# Varying an antibody against an SCP2 sterol-binding domain

The target is an SCP2 sterol-binding domain-containing protein from Chloroflexota. The site addressed here spans helices, a short stretch of strand and neighbouring loops.

Target sequence: MPIPDTAKEIIEAMPRAFQPEKAQGLRATYQLELSGEGGGTWVMEIADGRCQVREGRADAPDGTLTMAASDYVALAKGELDVMGAFMSGRIQFQGDLGLAAKLPSLFKR

Starting antibody Fv: VH: EVQLVESGGGLVQPGGSLRLSCAASGFTFSDALMNWVRQAPGKGLEWVSWINNEGGLPYYADSVKGRFTISRDNAKNSLSLQMNSLRDEDTAVYYCARIDIEVPRGGLDVWGQGTTVTVSS VL: DIQMTQSPSSVSASVGDRVTITCRASQGIGIYVAWYQQKPGKAPKFLIYAASTLQSGVPSRFSGSGSGTDFTLTISSLQPEDFATYYCLQLGVLPLTFGGGTKVEIK

The predicted pose of the binder on its target:
């Protein structure tokens, strides 16, 4: 199954990659801020074992993930290592750091 | 009785290595985001490193990046800090501390008693 | 990195005094601030998280406030056991950063 070429398509597919069994009891609103060409803002809401995304901004997100749109696409295609990108500051998170800690396990690859 | 206990501190020469350990008990270790914090003699607190509850996403202060490696073994309820290429400025009391990821907006709520590292020629 | 500017660096006070300690973040960090008390030779003690939420077992004379960049810890009526050094910590952005500390000492 080919990985989409744009950040928007990848983000909109995230609910299908969501793992409800890893999110028991989790209620969180994440703001995604992607810079550069193909970038934009999205809100990811997780509650009741469901994940939903929409374009736009949340009033009071529990966490904000910031990175270049090109890096997001590279991550999804396996061309960028998530641990290395996080350690180098290419992936930045602001907010409830416990939610940042959980985020990698919530989604299939 | 939630508890963290550090060990492995000691006297070491510049350029040397030490491995610190932190033993956890009284709570579900895999619910904890684990941290190292240090305090040089007579100085304030300095955050050193963290690692997420599953052993991923390590992050380091610039002062130790490339020299220190944080790791954890959830089967043994232990956290480790491998310290290489030690310098005089690494002399400090080293604390392990947790963030309970099940507490929304939580902080470093449980600390160990600390272990002392002295780097001296 | 976010700088946490804590002031004052020290304060001399008497039992019963109201003590106010401030931290200012170099950029907005929401409410992701915690406060700690440390006595010589001891590990820091967790007082407040989420800027204003009191940790269980902490006396009600301690309170916290603030959001964004400006945060305050208040001791409403200083007690003998409150002479210590206090630190703020921001936990909203990596790397985590402490304020420089405020030593509260007897007048």

All structures and binding effects described here come from computation, not measurement. Residues are numbered sequentially along each chain, without an antibody numbering scheme, and antibody positions are marked VH or VL.

At the start, VH covers the target's hydrophobic Met83, Phe86, Met87, Leu97 and Ala101, and VH Glu102 forms a salt bridge with target Lys102. VL lies mainly along target Gln94, Gly95 and Asp96. Each variant is compared with the parent sequence, meaning the best design so far.

## 1. What does tryptophan do at VH 52?

VH Asn52Trp sharply decreases predicted affinity. In CDR-H2, the asparagine touches target Ala101 and hydrogen-bonds to its backbone. Tryptophan preserves both interactions and also reaches target Ala100 and Pro104, so the contacts do not explain the loss. The large ring may be hard to accommodate.

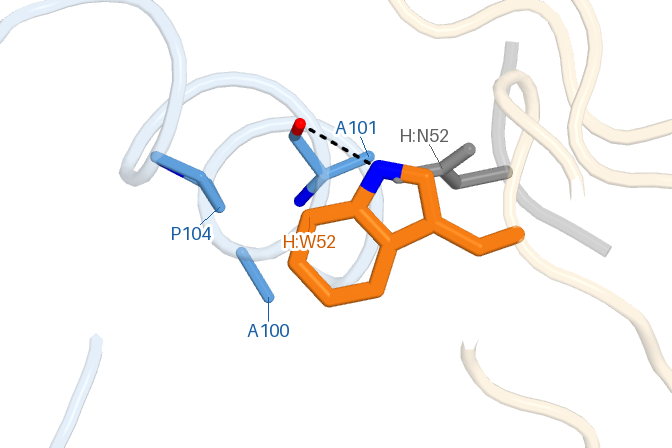
VH Asn52Trp beside target Ala100, Ala101 and Pro104, with the old side chain gray, the new one orange and target residues blue. The close-ups each come from a single predicted structure, whose polar contacts are dashed; only those that persist from model to model count as bonds in the text.

## 2. What happens when VL 92 gains a side chain?

VL Gly92Tyr is a far better predicted binder and becomes the parent sequence. This CDR-L3 position keeps its backbone-to-backbone hydrogen bond with target Gly95, while the new ring rests against target Gln94 and Gly95. Glycine leaves the target backbone exposed, and covering it probably outweighs the loss of a hydrogen bond between the VL Gly28 backbone and target Gln94.

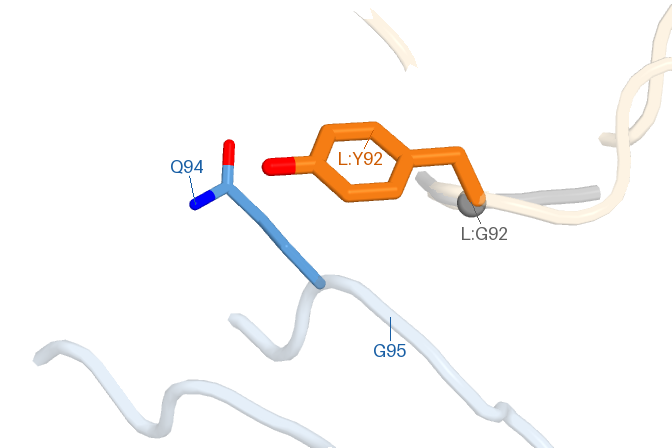
VL Gly92Tyr with target Gln94 and Gly95.

## 3. How does tyrosine fare at VH 101?

With VH Ile101Tyr, predicted binding is reduced. Like isoleucine, this CDR-H3 tyrosine contacts target Gly98 and Lys102. It also meets target Ala101, as VH Trp50 and Leu57 now do. However, the salt bridge from VH Glu102 to target Lys102 disappears, which may cost more than the added contact returns.

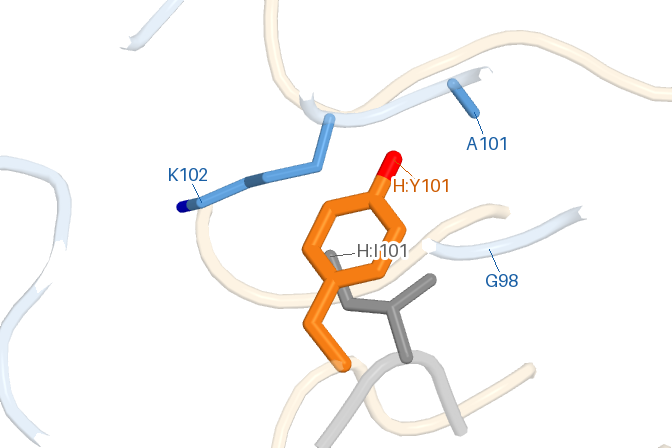
VH Ile101Tyr with target Gly98, Ala101 and Lys102.

## 4. Does the hydroxyl at VL 92 matter?

VL Tyr92Phe leaves predicted binding essentially unchanged, and tyrosine stays. Phenylalanine covers target Gln94 and Gly95 in the same way and retains the backbone hydrogen bond. This suggests that the ring supplies the benefit, with little help from the hydroxyl.

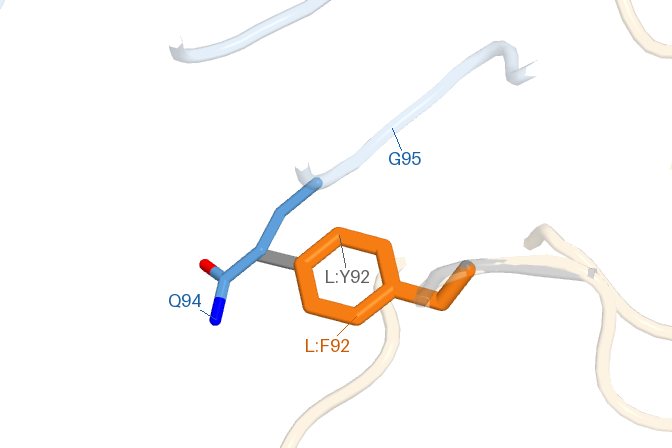
VL Tyr92Phe with target Gln94 and Gly95.

## 5. What follows from replacing the proline at VH 104?

VH Pro104Tyr ranks far lower. The proline only grazes target Asp96, and the variant cannot be placed reliably on the target, so its contacts are unknown. Proline restricts the backbone and may hold CDR-H3 in shape, or tyrosine may simply be too large here.

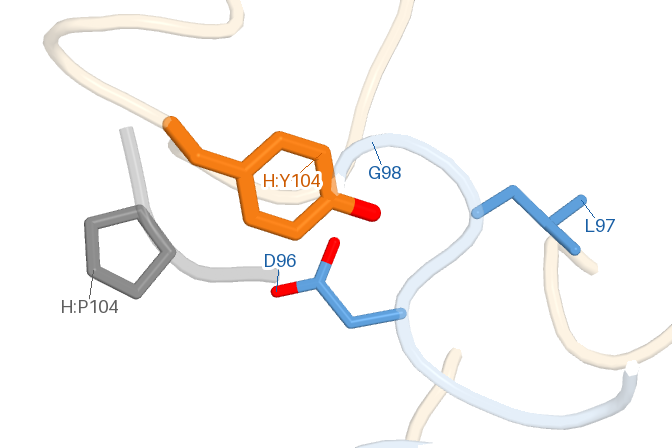
VH Pro104Tyr laid onto the parent's pose, with target Asp96, Leu97 and Gly98.

## 6. How does aspartate compare at VL 92?

The modelled interaction gets weaker with VL Tyr92Asp. Aspartate keeps the backbone hydrogen bond and adds hydrogen bonds to target Gln94 and the Gly95 backbone, but it no longer lies against Gly95. The polar contacts apparently fall short of replacing the ring, perhaps because stripping water from a charged group is costly.

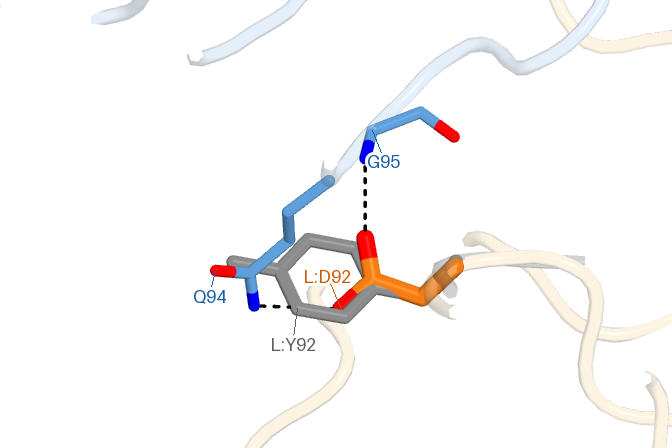
VL Tyr92Asp with target Gln94 and Gly95.

## 7. What does a smaller residue do at VH 57?

Predicted affinity decreases with VH Leu57Thr. The CDR-H2 leucine spans target Phe86 and Pro104, whereas threonine reaches only Phe86. VH Asn52 also stops nestling against target Ala101. A shorter, more polar side chain seems less suited to this hydrophobic patch.

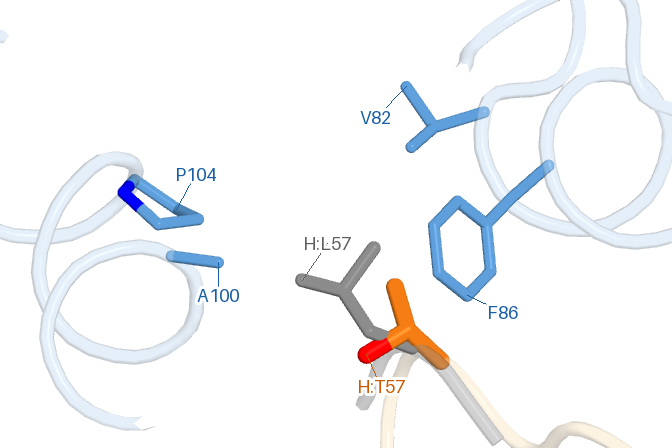
VH Leu57Thr with target Val82, Phe86, Ala100 and Pro104.

## 8. Are leucine and isoleucine equivalent at VH 33?

VH Leu33Ile improves predicted binding and joins VL Tyr92 in the parent sequence. Both isomers touch target Ala101 from CDR-H1. Elsewhere, VH Leu57 gains contact with target Val82, while VH Asn52 loses its packing against target Ala101. A subtle resettling of VH may be responsible, though the contacts offer no clear cause.

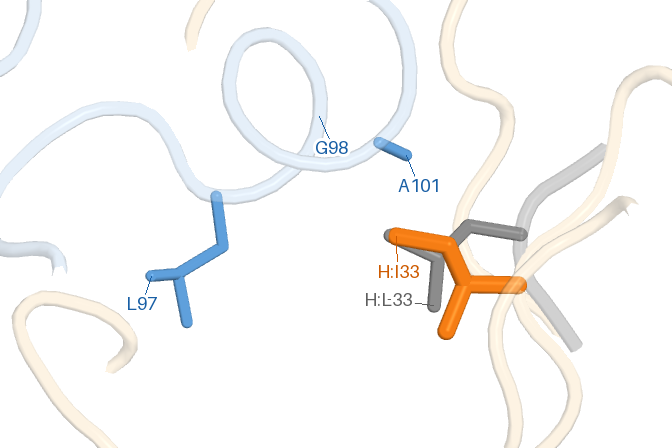
VH Leu33Ile with target Leu97, Gly98 and Ala101.

## 9. What does a hydroxyl change at VL 93?

VL Val93Thr ranks about level with the parent sequence, so valine is retained. Valine leans on target Gln94, while the similarly sized threonine instead hydrogen-bonds to the backbone of target Phe93. The exchange appears roughly even.

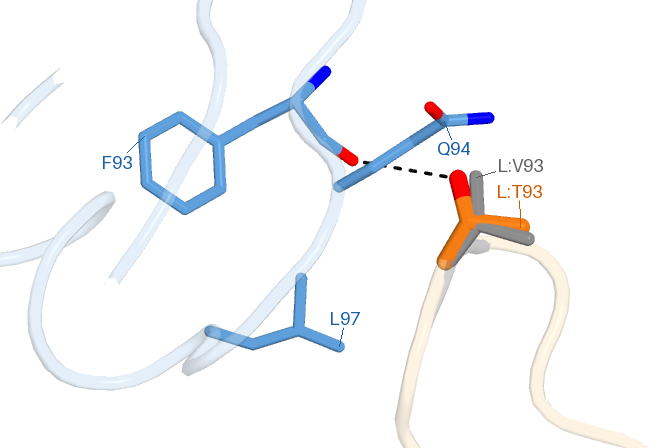
VL Val93Thr with target Phe93, Gln94 and Leu97.

## 10. What happens with alanine at VL 32?

VL Tyr32Ala is a poorer predicted binder. The CDR-L1 tyrosine hydrogen-bonds to the backbone of target Asp62 and lies over target Gly95 and Asp96, but alanine makes no lasting contact. Other contacts shift, including a new hydrogen bond from VL Tyr92 to target Gln94, seemingly without making up the difference.

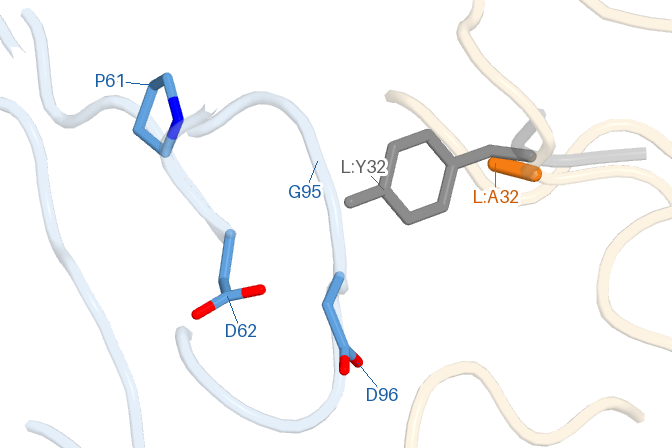
VL Tyr32Ala with target Pro61, Asp62, Gly95 and Asp96.

## 11. How does leucine fare at VL 32?

VL Tyr32Leu reduces predicted binding. Leucine still touches target Gly95 but gives up target Asp96 and the hydrogen bond to Asp62, and VH Leu57 loses target Val82. Together with the alanine result, this suggests that tyrosine's reach and hydroxyl help it bridge these target loops, although neither variant separates the two features.

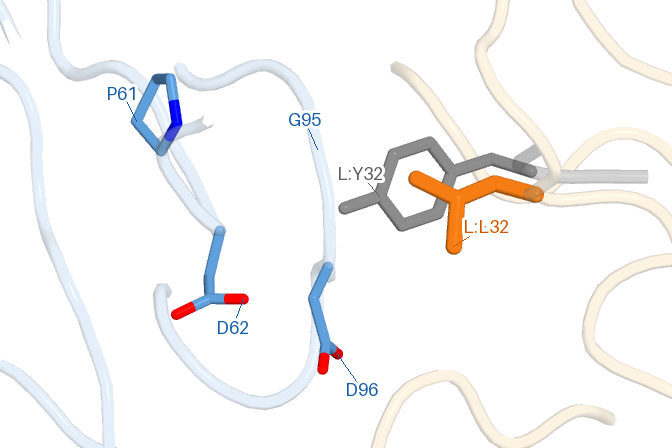
VL Tyr32Leu with target Pro61, Asp62, Gly95 and Asp96.

## 12. What does tyrosine at VH 101 do alongside VH Ile33?

In this parent sequence, VH Ile101Tyr ranks lower. Tyrosine stays against target Lys102 and hydrogen-bonds to it through its own backbone, but leaves target Gly98. VH Asn52 regains its contacts with target Ala101, yet the VH Glu102 salt bridge is lost again. That loss, shared by both backgrounds, is a plausible cause.

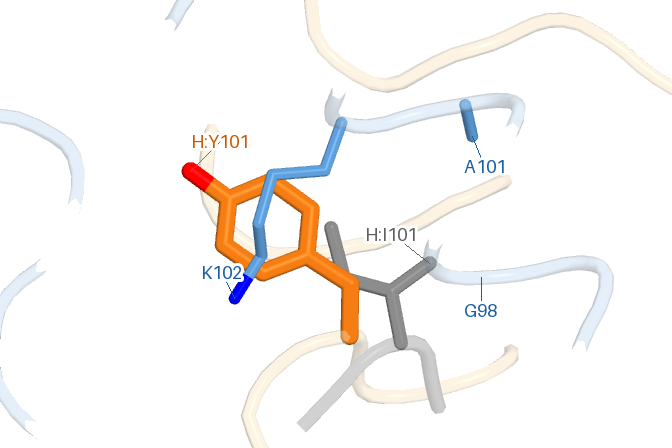
VH Ile101Tyr with target Gly98, Ala101 and Lys102.

## 13. Does the hydroxyl at VH 59 matter?

Predicted affinity holds about steady with VH Tyr59Phe, which is not carried forward. Either ring sits against target Phe86 and Met87. Aromatic contact with these nonpolar side chains is probably what this CDR-H2 position contributes.

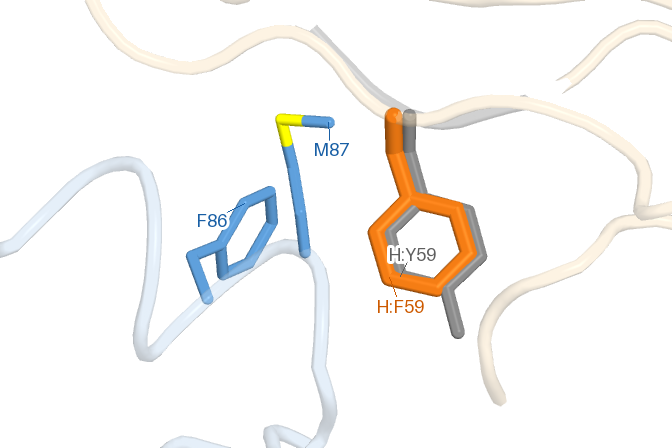
VH Tyr59Phe with target Phe86 and Met87.

## 14. What does a large ring do at VL 93?

VL Val93Trp weakens the modelled interaction. Tryptophan keeps valine's contact with target Gln94 and extends to target Gln92. Across the interface, VH Trp50 gains target Phe86 while VH Ile101 parts from target Lys102. Since threonine is tolerated here, the added bulk may be shifting how the antibody sits.

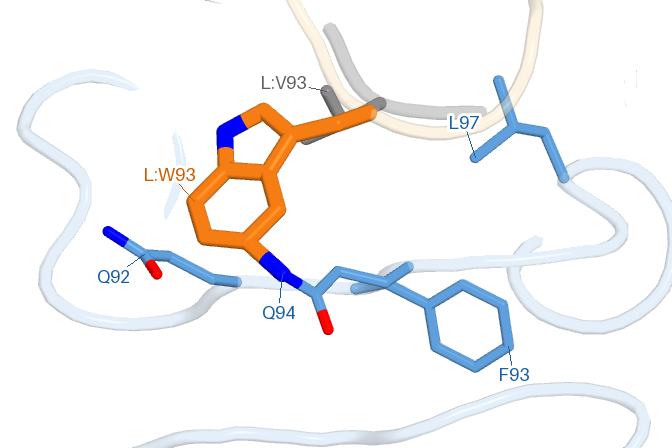
VL Val93Trp with target Gln92, Phe93, Gln94 and Leu97.

## 15. What follows from reversing the charge at VH 54?

VH Glu54Arg decreases predicted affinity. The CDR-H2 glutamate only brushes target Ser105, whereas arginine brings a positive charge near target Lys22. Repulsion is a likely explanation, and VH Leu57 also loses touch with target Val82.

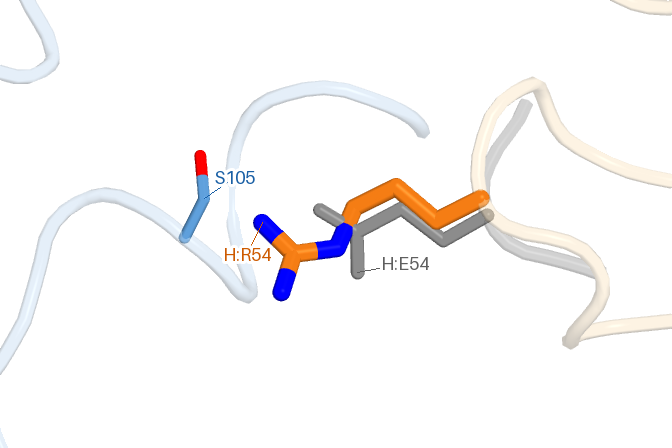
VH Glu54Arg with target Ser105.

## 16. How does glutamine compare at VL 92?

VL Tyr92Gln is a much poorer predicted binder. Glutamine retains the backbone hydrogen bond and contact with target Gln94, but no longer covers target Gly95. Among other shifts, VH Asn52 regains target Ala101 and VH Ile101 loses target Gly98. The missing ring probably matters again, and aspartate's extra hydrogen bonds may explain its smaller drop.

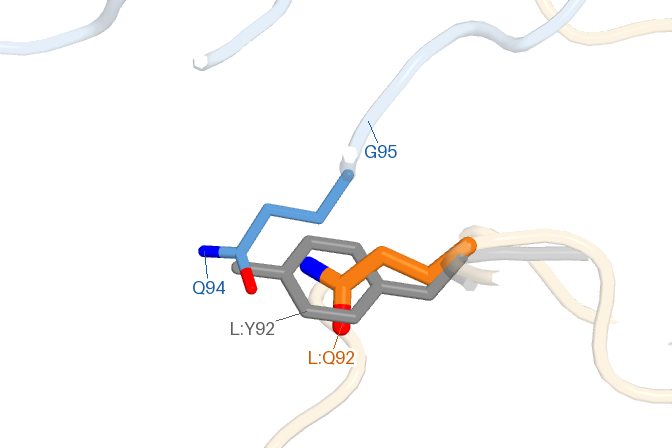
VL Tyr92Gln with target Gln94 and Gly95.

## 17. What does a longer side chain do at VH 33?

With VH Ile33Met, predicted binding is about the same, and isoleucine stays. Methionine keeps target Ala101 and stretches to target Leu97 and Gly98, while VH Trp50 trades target Leu97 for Phe86. The hydrophobic contact seems to be redistributed with no net gain.

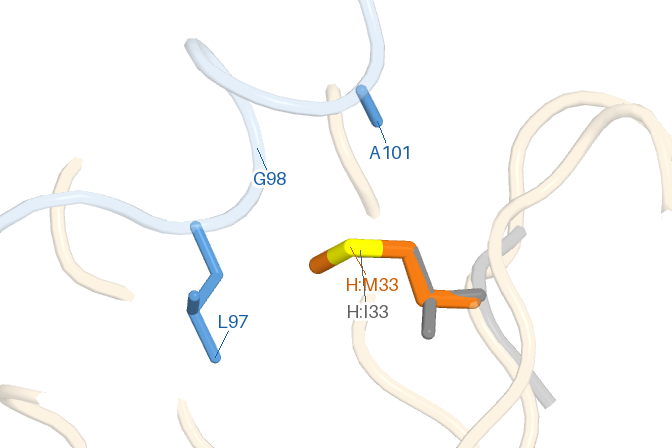
VH Ile33Met with target Leu97, Gly98 and Ala101.

## What does this target want from a binder?

The best design overall carries VH Leu33Ile / VL Gly92Tyr and is a far better predicted binder than the start.

Final sequence: VH: EVQLVESGGGLVQPGGSLRLSCAASGFTFSDAIMNWVRQAPGKGLEWVSWINNEGGLPYYADSVKGRFTISRDNAKNSLSLQMNSLRDEDTAVYYCARIDIEVPRGGLDVWGQGTTVTVSS VL: DIQMTQSPSSVSASVGDRVTITCRASQGIGIYVAWYQQKPGKAPKFLIYAASTLQSGVPSRFSGSGSGTDFTLTISSLQPEDFATYYCLQLYVLPLTFGGGTKVEIK

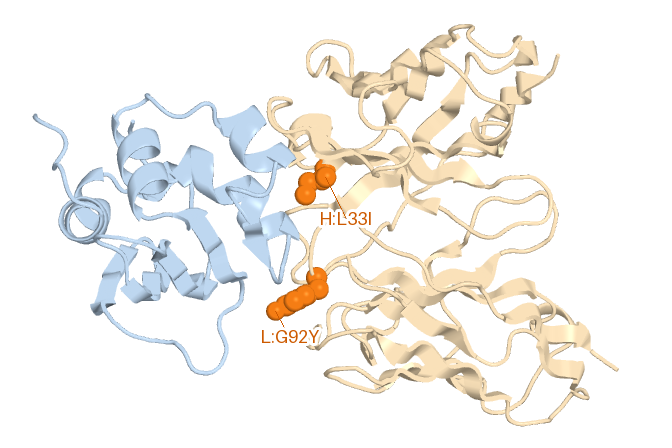
The final complex, with the target pale blue, the antibody pale orange and the side chains from VH Leu33Ile / VL Gly92Tyr as orange spheres.

The predictions favor aromatic cover over target Gln94, Gly95 and Asp96. That means tyrosine or phenylalanine at VL 92, and tyrosine at VL 32, which also reaches the backbone of target Asp62. At VL 93, they prefer a small residue such as valine or threonine.

Over the target's helices, they favor hydrophobic side chains: isoleucine or methionine at VH 33 against target Ala101, leucine at VH 57 against target Phe86, and either tyrosine or phenylalanine at VH 59 against target Phe86 and Met87. In CDR-H3, they favor keeping VH Ile101 and Pro104, along with the salt bridge from VH Glu102 to target Lys102.

They disfavor the large aromatics tried at VH 52, VH 101, VH 104 and VL 93, as well as glycine, aspartate or glutamine at VL 92, smaller side chains at VL 32 and VH 57, and a positive charge at VH 54. Touching more of the target does not by itself raise predicted affinity, so each substitution is best judged together with what it changes elsewhere in the interface.